The target was phosphatidylinositol-4-phosphate 5-kinase from Allomuricauda eckloniae.

Target sequence: MIQKQLKHKTAGEYLTFTNAKGSQMHYVGQVKNGKANGFGVAILSTGSRYVGDWKDNQRNGEGSFYWADGEYYTGHYVNDKRSGKGTYHWPNGEKFVGFWKDDERTGEGAFYGKKGDLVASGVWNHDELVVTNKP

Starting nanobody, numbered sequentially along the chain: QVQLQESGGGLVQAGGSLRLSCAASGSGLRFNPMGWYRQAPGKEREFVAAITFFGSAKYADSVKGRFTISRDNAKNTVYLQMNSLKPEDTAVYYCAVGDIPRGGRVYWGQGTQVTVSS

Computed backbone of the complex, before any changes:
Amino acid sequence: MIQKQLKHKTAGEYLTFTNAKGSQMHYVGQVKNGKANGFGVAILSTGSRYVGDWKDNQRNGEGSFYWADGEYYTGHYVNDKRSGKGTYHWPNGEKFVGFWKDDERTGEGAFYGKKGDLVASGVWNHDELVVTNKP
Amino acid sequence: QVQLQESGGGLVQAGGSLRLSCAASGSGLRFNPMGWYRQAPGKEREFVAAITFFGSAKYADSVKGRFTISRDNAKNTVYLQMNSLKPEDTAVYYCAVGDIPRGGRVYWGQGTQVTVSS
């Protein structure tokens, strides 16, 4: 059981703010110095949602981001960018499990098809598979 | 090094059709979305359509119902079928590979001219 998520489940102040990319955020969660900081939930003007950790109005720590089209990412964030270990999900059940840096696949990772089958794995750099493992 | 080779552009009468193709060289980017942007003279490059490796397609509102994107993963090739063409579709069409249209790093082709005459 993840105690951090349970602690953040019911608390929050309401903020609105615009992120560096120009998206308007409707935030409910922990606040420090008038900014999202700690655990919180945001709905973006695009219809997308984020649930997770925040630092100074930026996604930072563990979180999940849901695009309006049903794609979503669960994993680590640093300063609004996917970084560290994370999994990207497509609506049909396909996924990428691996490492990220600055919103790009970087390091070890694998693509899985909708049946759970391994499609490709190896080492990634700037979203490019540069060393291919055998299936 | 990634290379994107567009083909299929040209001159066509309004109401006509064209099919664009873009083959990507044997790169590790084949698992990324592929798609098309266009740029008319004096305008900024704009998103047209994108398709994921798994076949999920997205379109700009201005082309929905007229354009169809598809891809052949075995050939690492993306296609844009353009029907019911209008003079407003006149532009250089650029093949793109990357986290499109969401953002991130994008690799671009040289572009192919599409001209729709009235």

All structures and binding effects here were model predictions, and experiments might show something different.

## Candidate 1: F31Y and F54I

If tested, F31Y with F54I was expected to come out behind the starting design, which served as the first lead. In that design, the binder's Phe31 in CDR1 lay against a hydrophobic patch formed by target Phe111, Ala120, Trp124 and Leu129. Its Phe54 in CDR2 rested on target Trp90, Glu94 and Phe111. The replacements added a hydroxyl to one ring and exchanged the other for a branched aliphatic group. No reliable bound structure emerged, so neither could be singled out, and both were dropped.

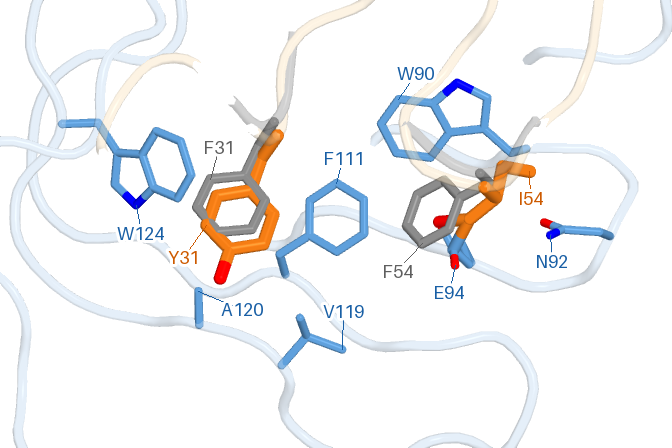
F31Y and F54I are shown with old side chains in gray, new ones in orange, and target residues, including Trp90, Phe111 and Trp124, in blue. The close-ups each come from a single predicted structure, whose polar contacts are dashed; only those that persist from model to model count as bonds in the text.

## Candidate 2: L29F and R102L

The change was L29F with R102L, and the predicted effect was a much looser hold on the target. The binder's Leu29 had leaned on target Glu128. Arg102 in CDR3 had lain against target Trp67 while forming salt bridges with Asp69 and Glu71. Arginine suits an aromatic ring bordered by acids, whereas leucine cannot pair with charges. That was a plausible cost, although the complex was too uncertain to separate the replacements.

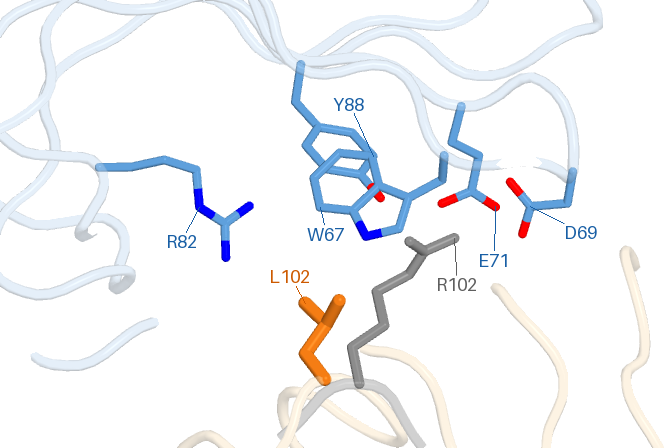
R102L is laid onto the earlier design's pose, near target Trp67, Asp69 and Glu71.

## Candidate 3: F31P, F54L and R102Y

Swapping in F31P, F54L and R102Y was predicted to leave a far weaker binder. Proline removed the ring at position 31 and constrained the backbone, leucine removed the ring at 54, and tyrosine took away the charge facing target Asp69 and Glu71. Any of these could have mattered, and the candidate could not be placed on the target with confidence.

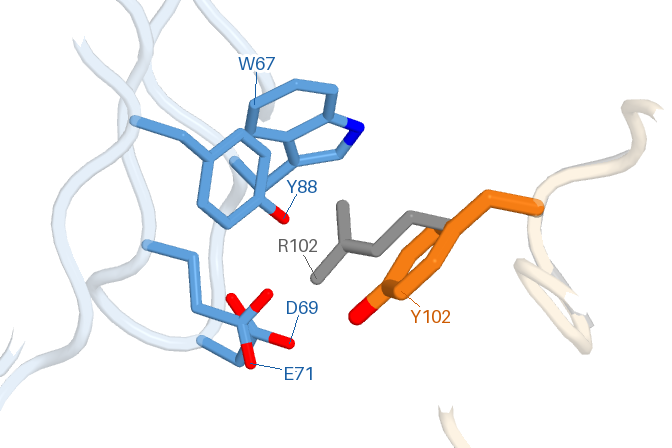
R102Y is laid onto the earlier design's pose, beside target Trp67, Asp69 and Glu71.

## Candidate 4: F54I

F54I alone was expected to finish behind the current lead. Again there was no dependable pose. With the rest of CDR2 unchanged, isoleucine apparently could not stand in for the flat ring against target Trp90, Glu94 and Phe111. This replacement could therefore have been enough to explain candidate 1.

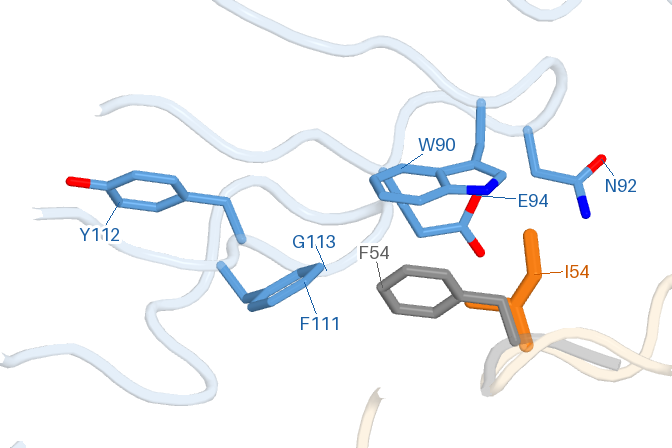
F54I is laid onto the earlier design's pose, near target Trp90, Glu94 and Phe111.

## Candidate 5: S27T

With S27T, the modelled hold on the target became tighter. Neither serine nor threonine at this CDR1 position touched the target consistently, so the contacts did not explain the gain. Thr27 was carried forward in the new lead.

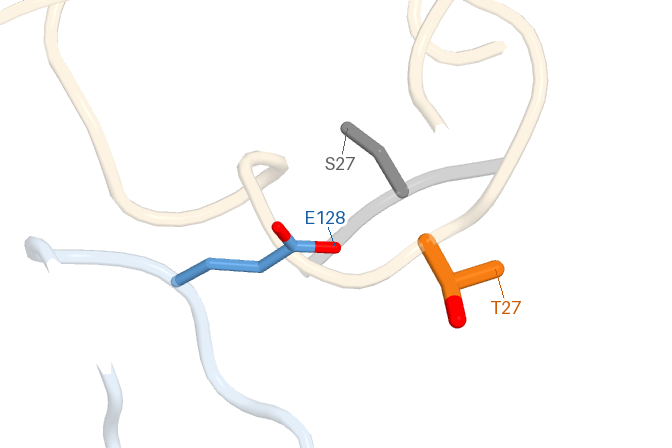
S27T is shown near target Glu128.

## Candidate 6: F53V and F54I

Introducing F53V and F54I together gave a far stronger predicted binder. In the current lead, Phe53 had touched target Val119, and Phe54 had touched Glu94 and Phe111. Now Val53 sat against target Trp90 and Phe111, while Ile54 reached Trp90, Pro91 and Asn92.

CDR1 adjusted as well. The binder's Thr27 took over from Gly28 in hydrogen bonding to the backbone of target Leu129. Phe31 left Leu129 and gained a backbone hydrogen bond with target Arg105. In CDR3, the binder's own Arg105 added packing against target Glu104.

Since F54I had lost ground beside Phe53, its value seemed to depend on its neighbour. The smaller, branched pair probably let CDR2 settle differently around Trp90. F53V was never tried alone, so the credit belonged to the pair, and both were kept.

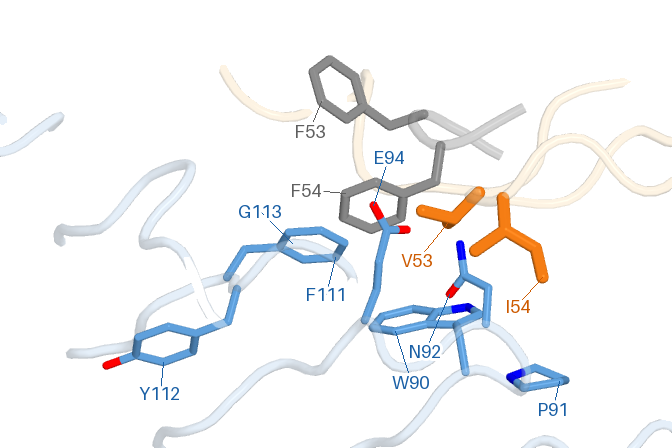
F53V and F54I are shown among target Trp90, Pro91, Asn92 and Phe111.

## Candidate 7: F31Y

In a test, F31Y was expected to come out about level with the current lead. Tyrosine kept the backbone hydrogen bond with target Arg105 and the packing on Phe111, Ala120 and Trp124, losing only Val119. The patch seemed to accept either aromatic ring, with no evident benefit from the hydroxyl. The lead retained Phe31.

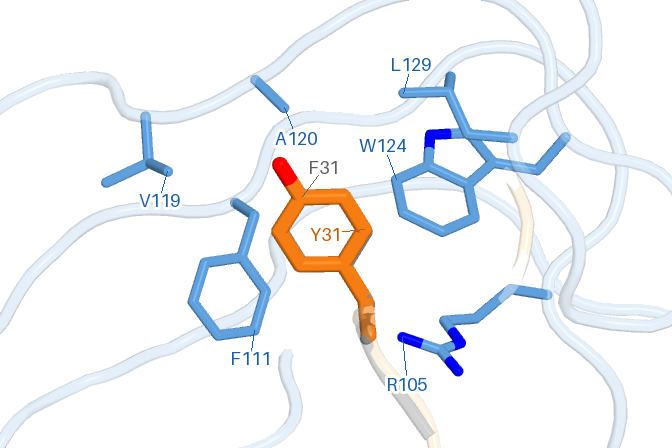
F31Y is shown beside target Arg105, Phe111, Ala120 and Trp124.

## Candidate 8: R30F, N32Y and R105T

The replacements were R30F, N32Y and R105T, and the computed hold was much looser. The binder's Arg30 had only grazed target Val119, but Asn32 had hydrogen bonded to target Arg105 and the backbone of Asp127. The binder's Arg105 had lain along target Glu104 and His126, with a salt bridge to the former and a hydrogen bond to the latter. Bulky tyrosine and short, uncharged threonine were unlikely to reproduce this polar network, though no trustworthy pose was available to confirm that.

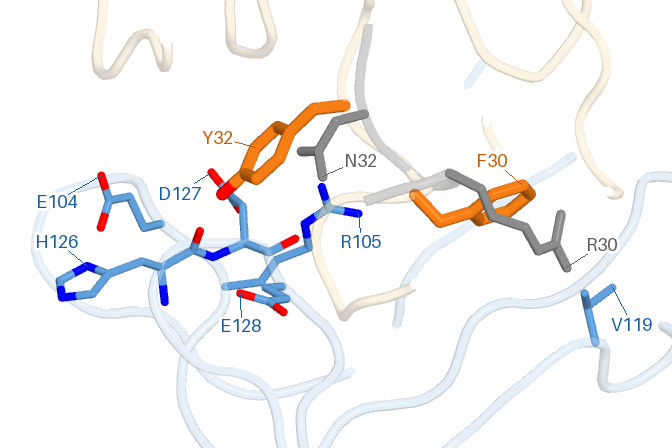
R30F and N32Y are laid onto the earlier design's pose, near target Arg105, Val119 and Asp127.

## Candidate 9: F31Y, S56A and P101E

Bringing in F31Y, S56A and P101E was predicted to make a stronger binder. Tyr31 kept target Phe111, Trp124 and the backbone hydrogen bond with Arg105, but let go of Val119 and Ala120. Position 56 in CDR2 and position 101 in CDR3 made no lasting target contact before or after.

The gains appeared elsewhere. The binder's Arg30 met target Phe111, and its Arg102 and Arg105 gained backbone hydrogen bonds with target Arg82 and Asp127, respectively. Removing a proline might have let CDR3 relax, but no variant isolated that effect. F31Y alone had been neutral, which suggested a role for the other replacements or the combination. All three entered the lead.

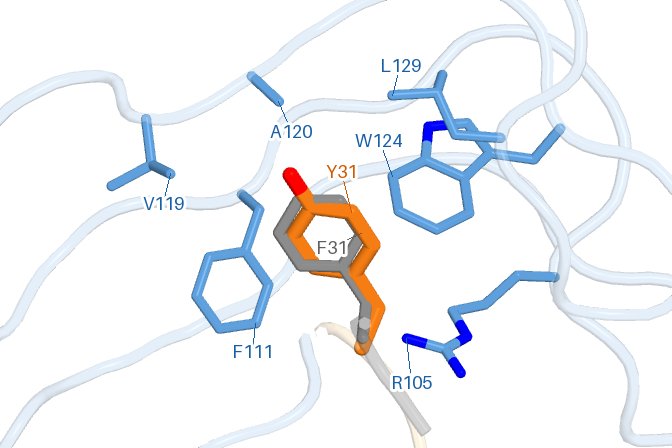
F31Y is shown near target Arg105, Phe111 and Trp124.

## Candidate 10: T27V, N32D and R105K

T27V, N32D and R105K together were expected to fall far behind the current lead. Valine lacked the hydroxyl of Thr27, which had bonded to the backbone of target Leu129. Aspartate lacked the amide donor of Asn32 and brought a negative charge near target Asp127. Lysine kept the charge of the binder's Arg105, but not the broad guanidinium group suited to target Glu104 and His126. These conservative-looking replacements all altered hydrogen bonding, and the uncertain structure left their individual costs unknown.

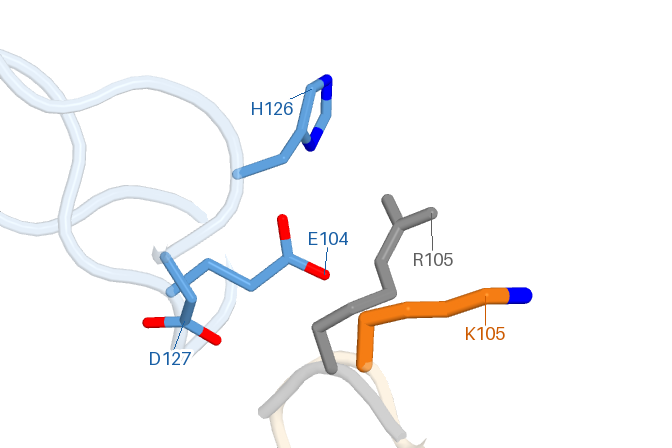
R105K is shown with target Glu104, His126 and Asp127.

## Candidate 11: A57T

Under A57T, the predicted hold was neither appreciably tighter nor looser. This CDR2 position had no stable target contact with either side chain, consistent with the lack of effect. Ala57 stayed.

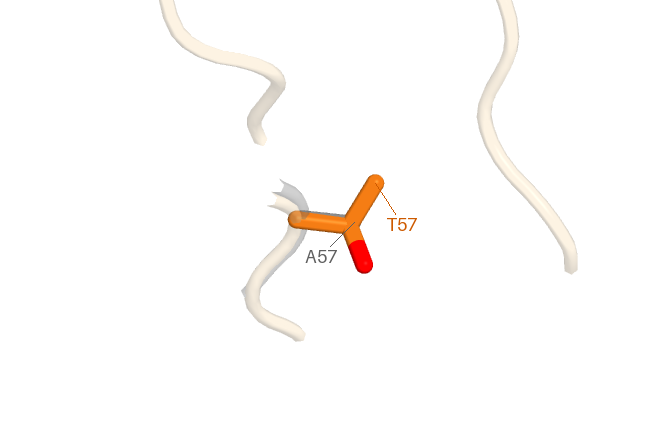
A57T is shown with no target residue close enough to be drawn.

## Candidate 12: G104F

Swapping in G104F left a binder predicted to be about equally good. Gly104 in CDR3 had only brushed target Arg82, Asp103, Glu104 and Asp127. Phenylalanine packed against target Tyr88, Trp100, Arg105 and Asp127, yet the added contact brought no net gain. Losing glycine's flexibility may have offset it. The replacement was not kept.

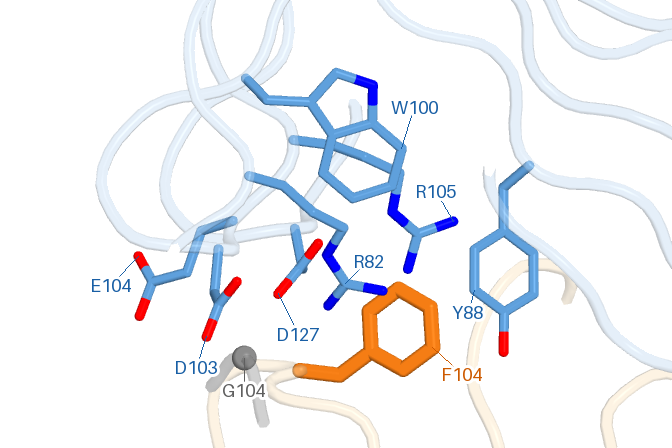
G104F is shown among target Tyr88, Trp100, Arg105 and Asp127.

## Candidate 13: T27S

If tested, T27S was expected to come out ahead of the current lead. Ser27 gave up the hydrogen bond to the backbone of target Leu129, but the binder's Gly28 regained its backbone bond there, and Leu29 again rested on target Glu128. The binder's Arg30 lost its packing on target Phe111 and a salt bridge with Glu94.

This reversed candidate 5, so the preference at position 27 evidently depended on the surrounding sequence. Here serine may have allowed CDR1 to sit better along the target strand. Ser27 was carried forward.

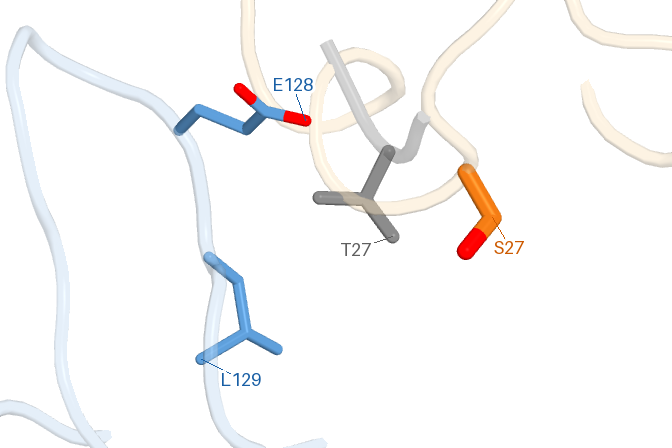
T27S is shown beside target Glu128 and Leu129.

## Candidate 14: L29F

Changing the binder by L29F loosened its modelled hold. Leu29 had packed against target Glu128, whereas phenylalanine found no steady partner. Gly28 also lost its backbone bond with target Leu129. New hydrogen bonds, from the binder's Ser27 to the Leu129 backbone and between its Glu101 and target Lys21, did not compensate. The larger ring probably fitted poorly at this edge, and Leu29 stayed.

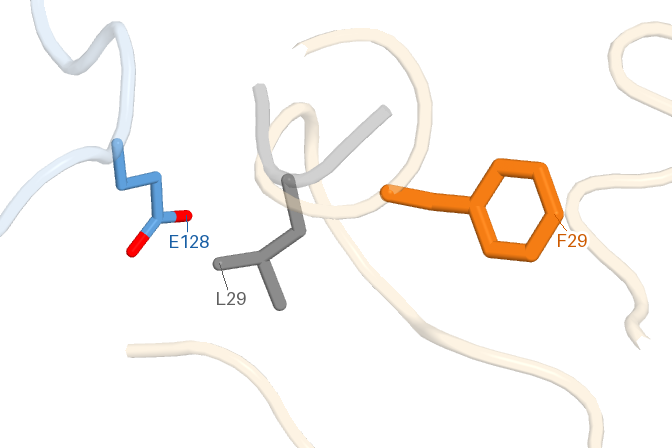
L29F is shown near target Glu128.

## Candidate 15: V53M, E101Q and R105E

Putting in V53M, E101Q and R105E was predicted to leave a much weaker binder, and no convincing pose was found. Methionine lengthened the side chain that had fitted against target Trp90 and Phe111, while glutamine neutralized a residue that scarcely reached target Trp67. Glutamate at binder position 105 put a negative charge where arginine had met target Glu104, His126 and Asp127. Repulsion was a likely contributor, but it was not isolated.

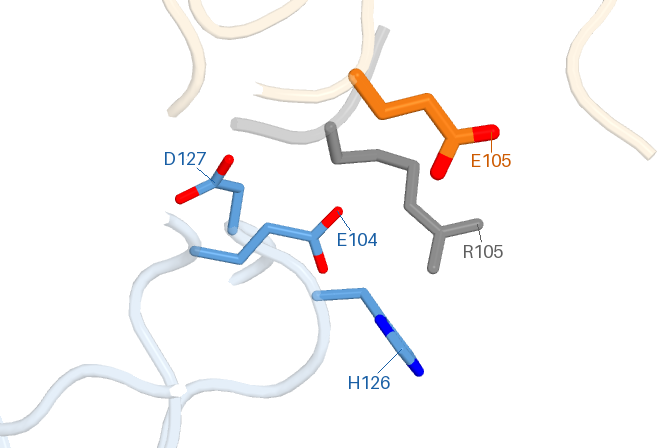
R105E is shown with target Glu104, His126 and Asp127.

## What the predictions favored

The best design overall was candidate 13, which differed from the start by F31Y, F53V, F54I, S56A and P101E. Its interface was modelled with confidence, and its predicted binding was far better than that of the start.

Final sequence: QVQLQESGGGLVQAGGSLRLSCAASGSGLRYNPMGWYRQAPGKEREFVAAITVIGAAKYADSVKGRFTISRDNAKNTVYLQMNSLKPEDTAVYYCAVGDIERGGRVYWGQGTQVTVSS

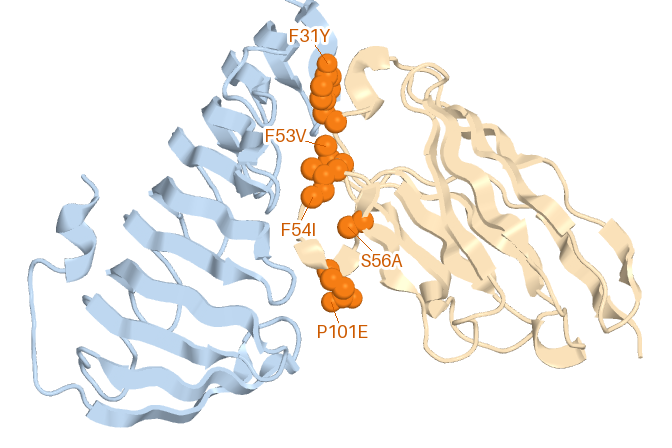
The whole final complex is shown with the target in pale blue, the binder in pale orange, and side chains that differ from the start as orange spheres.

The predictions favored an aromatic ring at binder position 31 against target Phe111 and Trp124, and the branched Val53 and Ile54 together around target Trp90. Along target Glu128 and Leu129, they favored Leu29 and the backbone bond from Gly28, with serine or threonine at 27 depending on context.

The polar side of the interface rested on the binder's Asn32 bonding to target Arg105 and Asp127, its Arg102 facing Trp67, Asp69 and Glu71, and its Arg105 facing Glu104, His126 and Asp127. The binder's Tyr107 also bonded to the backbone of target His126.

The models argued against phenylalanine at 29 and against isoleucine at 54 beside Phe53, and gave no reward for bulk at 104. Every candidate that replaced Asn32, Arg102 or Arg105 of the binder was predicted to be far worse. Each carried other replacements too, but the evidence favored keeping that amide and both arginines.